Student: The target is a response regulator transcription factor from an unclassified Nitrospirota bacterium, possibly just one domain of it.

Target sequence: MSQIRVLLVDDSDMFLKVEERWLSKDPRVQIVGRTDSGQKAVEHVTRLSPDLVLMDVTIADMDGLETARKIKAKPGAPRIVLVTIETDASLRTEAYAIKVDGFLAKAQMSTDLLPLIQRLFPDS

The starting binder, a 79-residue minibinder: DEDEEEILEEVDEEVEDEEARRELRKEFRDIFRAIRRKKKLDDVAMKYFLRLPELNIDEEDIDIFLKLYFKVQAKKRKR

Where is the site?

Tutor: It spans the target's S12 to K25, along with I85, E86, K106, A107 and S110, and faces the binder's third and fourth helices. All structures and binding effects here are computed, not measured.

Student: Does F49H with E59Q strengthen binding to the target?

Tutor: No, predicted binding gets weaker. In the starting binder, F49 rests against the target's K17, V18 and R21, while E59 touches W22 and forms a salt bridge with K25. The variant has no reliable placement. A smaller, more polar ring or the lost charge could be responsible, so the starting binder remains the parent sequence.

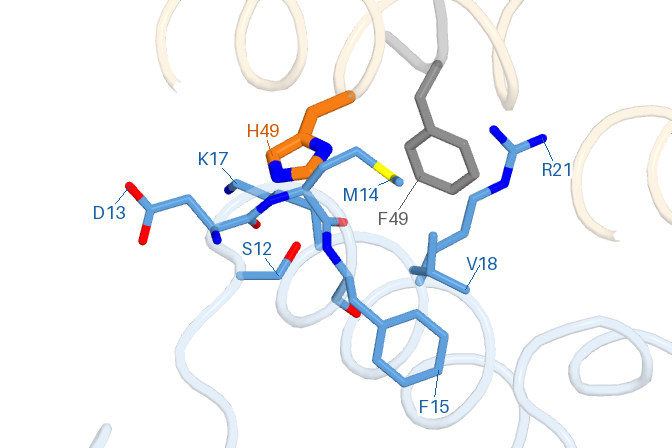
F49H overlaid on the earlier pose near target K17, V18 and R21, with the old side chain gray, the new one orange and target residues blue. Dashes in these pictures mark polar contacts in a single prediction; only those that persist from model to model count as bonds in the text.

Student: Should D42E with D43A be avoided?

Tutor: No, the pair boosts predicted binding. Like the aspartate, E42 hydrogen-bonds to target S12 and lies against M14, but it adds a hydrogen bond to M14's backbone, plausibly through its longer reach. Position 43 has no lasting contact either way. The binder's E59 backbone also gains a hydrogen bond to target R21. Both substitutions enter the parent sequence.

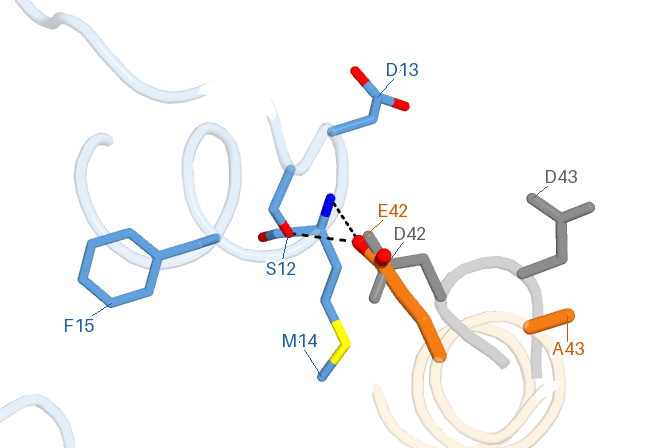
D42E and D43A, with target S12, D13, M14 and F15.

Student: Determine whether binding rises after F49W and K78R.

Tutor: No, it is predicted to fall. W49 meets target V18 and R21 just as phenylalanine does, and R78 gains a salt bridge with target E86. These contacts don't explain the loss, though the bulkier ring may fit less comfortably. Neither is kept.

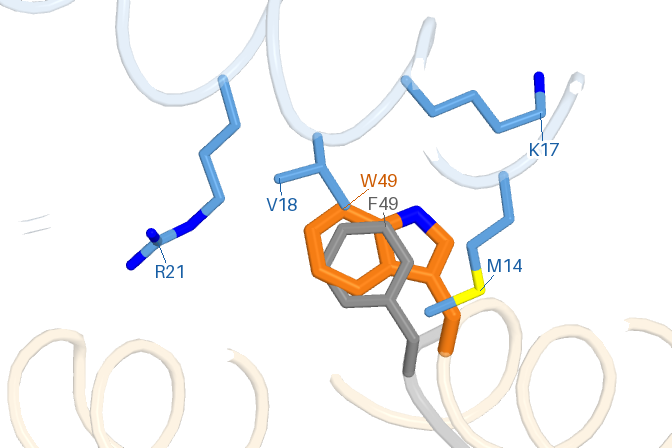
F49W beside target M14, K17, V18 and R21.

Student: Do E59D, K67S and K78R strengthen binding?

Tutor: Yes, they strengthen modelled binding. D59 preserves the glutamate's salt bridge and backbone hydrogen bond with target R21. Where K67 only grazes target A107 and S110, the small S67 hydrogen-bonds to A107's backbone. R78 again pairs with target E86, which lysine does not steadily reach. The credit can't be divided, and all three are carried forward.

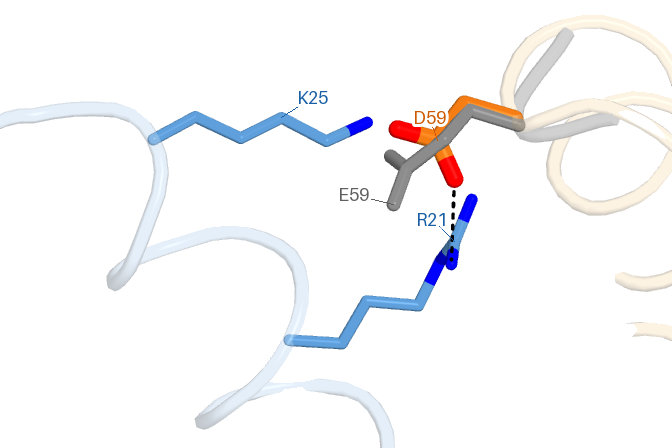
E59D beside target R21 and K25.

Student: Should F49W with R77A be avoided?

Tutor: Yes, predicted binding drops sharply. In the parent sequence, F49 covers target K17, V18 and R21, and R77 leans on I85. The variant finds no convincing arrangement and is discarded. Both designs containing W49 lose ground, which casts suspicion on the larger ring without isolating it.

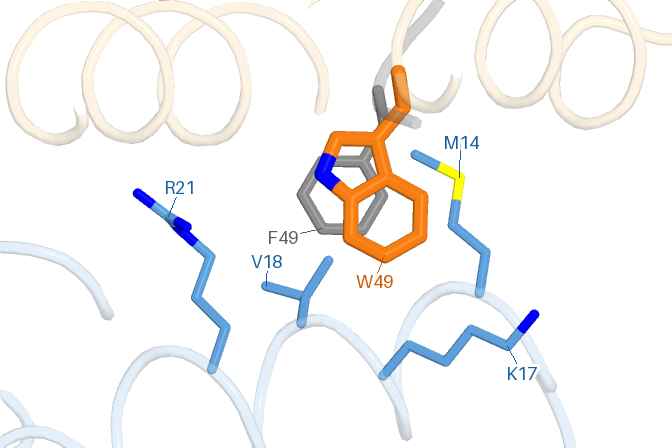
F49W with target M14, K17, V18 and R21.

Student: Determine whether binding rises after E42D and L66E.

Tutor: No, it falls steeply in the prediction, leaving no dependable pose. E42D shortens the side chain that reaches target S12 and M14's backbone. L66E puts a charge where leucine sits against the target's hydrophobic V18 and W22. Since the starting binder docks with D42, I suspect L66E more. The parent sequence stands.

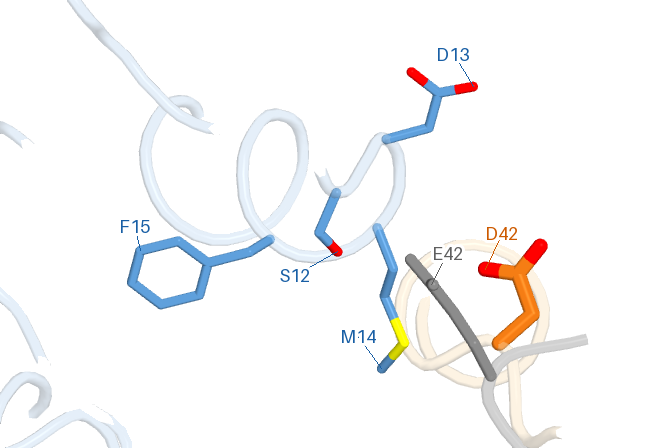
E42D overlaid on the earlier pose, near target S12, D13 and M14.

Student: Does M46F with L66V strengthen binding?

Tutor: No, computed binding gets much weaker, and the docking becomes uncertain. The binder's flexible M46 lies along target D13, M14 and K17, where a rigid ring may not fit. Valine at 66 is hydrophobic but may be too short for target V18 and W22. Both are dropped.

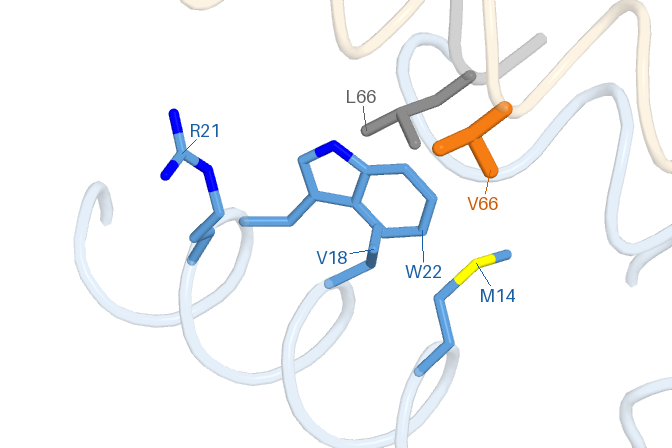
L66V near target V18, R21 and W22.

Student: Should D63E, Y69W and R78Y be avoided?

Tutor: As a set, yes: expected binding drops heavily, with no trustworthy placement. In the parent sequence, D63 forms salt bridges with target R21 and K25, hydrogen-bonds to W22 and touches S110. Even a slightly longer acid might upset that network. Meanwhile, Y69W enlarges a ring resting on target M14, and R78Y removes the charge that pairs with E86. None is retained.

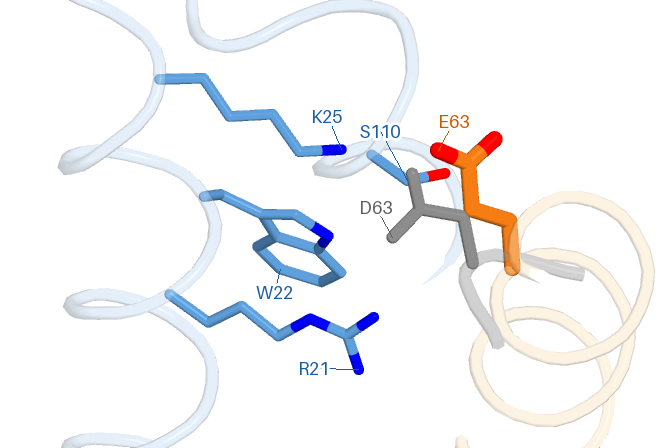
D63E among target R21, W22, K25 and S110.

Student: Determine whether binding rises after F70Y and R77A.

Tutor: Yes, predicted binding rises, and both join the parent sequence. Y70 keeps phenylalanine's contacts with target F15, K106 and A107, while A77 nearly loses arginine's contact with I85. That doesn't explain the gain. It does show that A77 can be tolerated, pointing further toward W49 in the earlier loss.

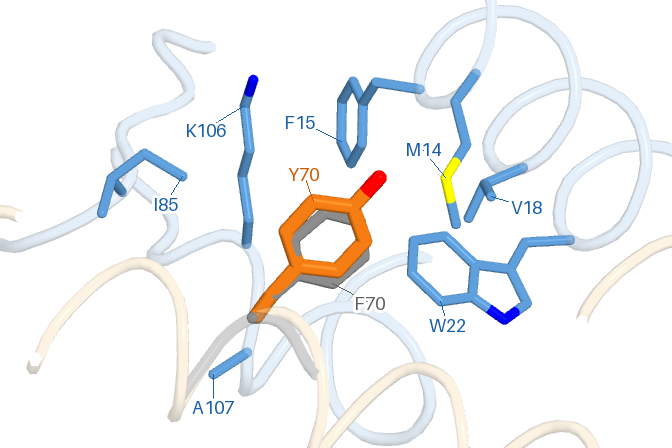
F70Y beside target F15, K106 and A107.

Student: Does D63L with L66T strengthen binding?

Tutor: No, modelled binding gets far weaker, and no clear pose emerges. Leucine at 63 cannot reproduce aspartate's salt bridges to target R21 and K25 or its hydrogen bond to W22. Threonine at 66 offers target V18 and W22 less hydrophobic surface than leucine. Either mismatch could suffice, and neither substitution stays.

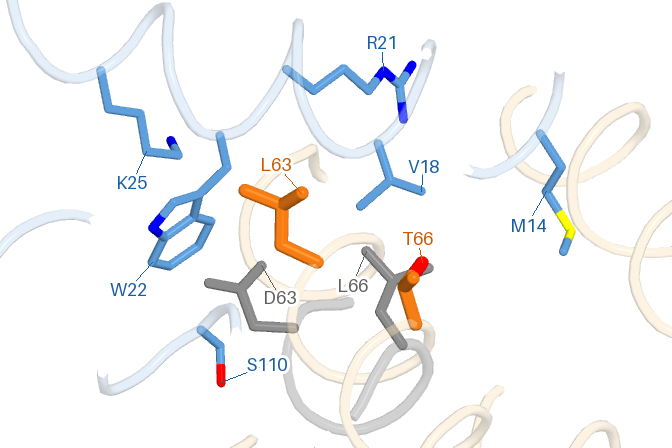
D63L and L66T with target V18, R21, W22 and K25.

Student: Should D63W, L66M and Q73R be avoided?

Tutor: Together, yes: predicted binding plunges, and the binder has no settled position. D63W replaces the acid facing target R21 and K25 with a bulky neutral ring. L66M reshapes the side chain against target V18 and W22, and Q73R adds charge beside target I85. Losing the acid seems the harshest change, but all three are set aside.

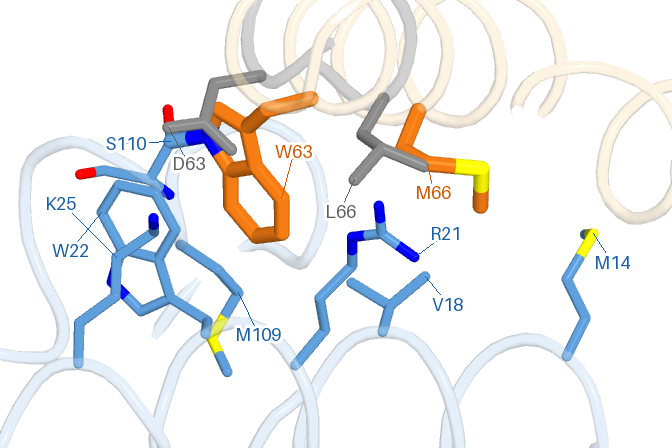
D63W and L66M with target V18, R21, W22 and K25.

Student: Determine whether binding rises after A45V and D59Q.

Tutor: No, the computed fall is large, and the complex is poorly defined. A45 sits against target M14, where valine may crowd it. Glutamine at 59 cannot form aspartate's salt bridge with target R21. Both designs with Q59 do worse, which suggests the charge matters. The parent sequence is unchanged.

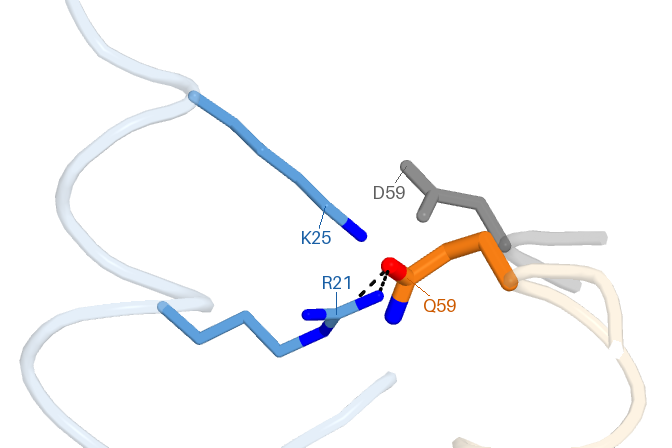
D59Q near target R21 and K25.

Student: Does E14L with R22K strengthen binding?

Tutor: No, predicted binding stays about the same. These binder positions, in its first and second helices, make no sustained target contact before or after. The binder's D59 picks up a salt bridge with target K25, without evident benefit, and the pair is not adopted.

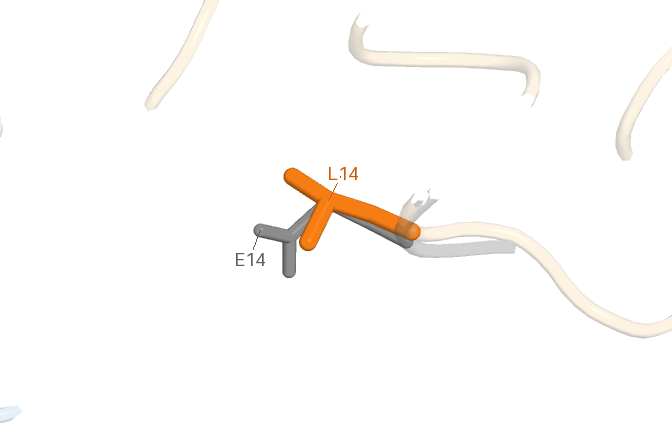
E14L in the binder, with no target residue near enough to draw.

Student: Should D59R with I62Y be avoided?

Tutor: Yes, expected binding drops a long way, with no credible docking. In the parent sequence, both D59 and I62 contact target R21. Arginine at 59 would turn attraction into repulsion, and tyrosine at 62 may be too bulky. Both are rejected.

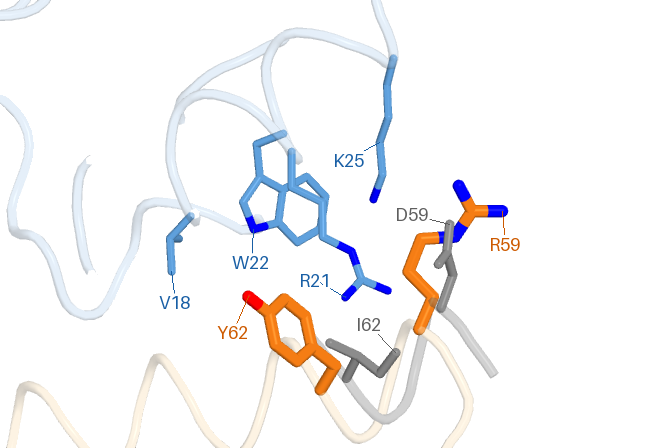
D59R and I62Y near target R21, W22 and K25.

Student: Determine whether binding rises after D59G, L66R and R78L.

Tutor: No, it falls drastically in the model, and the placement is unreliable. D59G and R78L remove the charges that pair with target R21 and E86, respectively. L66R brings a positive charge to the hydrophobic patch at target V18 and W22. Any of these could contribute, and none is carried forward.

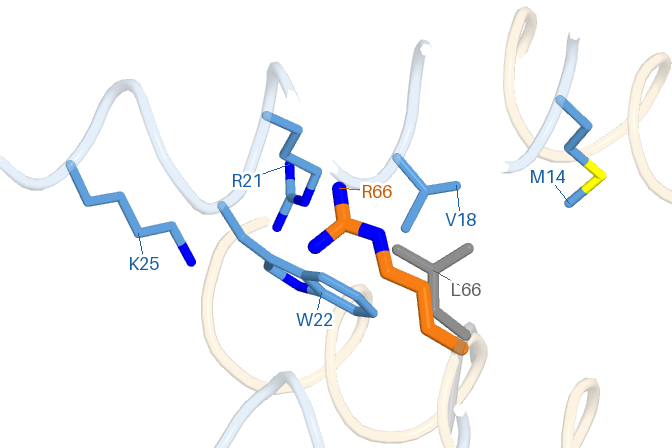
L66R overlaid on the earlier pose, near target V18, R21 and W22.

Student: Does R37L with K75M strengthen binding?

Tutor: No, predicted binding gets much weaker, so neither is kept. These binder positions have no persistent target contact before or after, so the contacts offer no explanation. Trading two charged residues for hydrophobic ones might affect the binder's own structure, but that is speculation.

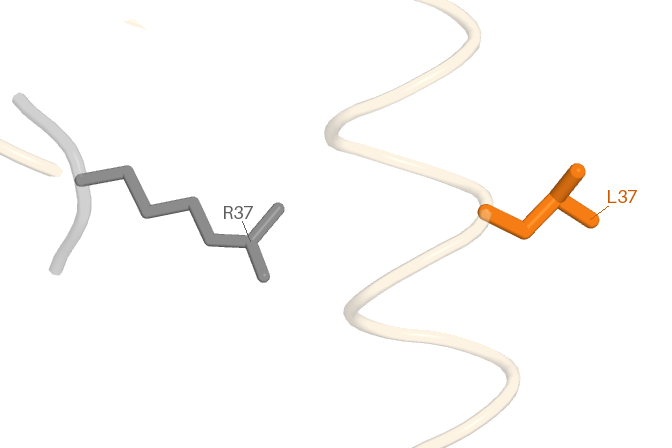
R37L with the old binder overlaid on the new pose and no target residue near enough to draw.

Student: Which design is best overall?

Tutor: The one carrying D42E, D43A, E59D, K67S, F70Y, R77A and K78R. Its predicted binding is far better than the starting binder's, and its interface is modelled with confidence.

Its sequence: DEDEEEILEEVDEEVEDEEARRELRKEFRDIFRAIRRKKKLEAVAMKYFLRLPELNIDDEDIDIFLSLYYKVQAKKARR

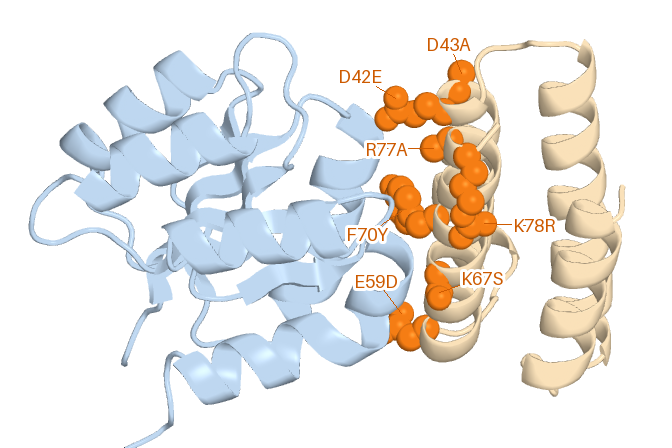
The final complex, with the target pale blue, the binder pale orange and side chains that differ from the start as orange spheres.

Student: What does this target want from a binder?

Tutor: The predictions favor a closely fitted hydrophobic center. The binder's A45, M46, F49 and Y69 surround target M14, with F49 also reaching V18 and R21. L66 covers target V18 and W22, and Y70 rests on F15, K106 and A107. I62 and Q73 add packing against target R21 and I85, respectively.

Around that center, they favor matched polar groups: glutamate at binder position 42 for target S12 and M14's backbone, aspartates at 59 and 63 for the R21 and K25 region, serine at 67 for A107's backbone, and arginine at 78 for E86.

They disfavor designs that remove the acid at 59, replace D63 or L66, swap F49 for histidine or tryptophan, or add bulk at 45, 46, 62 or 69. Even hydrophobic substitutions away from the interface can be costly. Because the substitutions come in groups, these preferences are inferences about each position.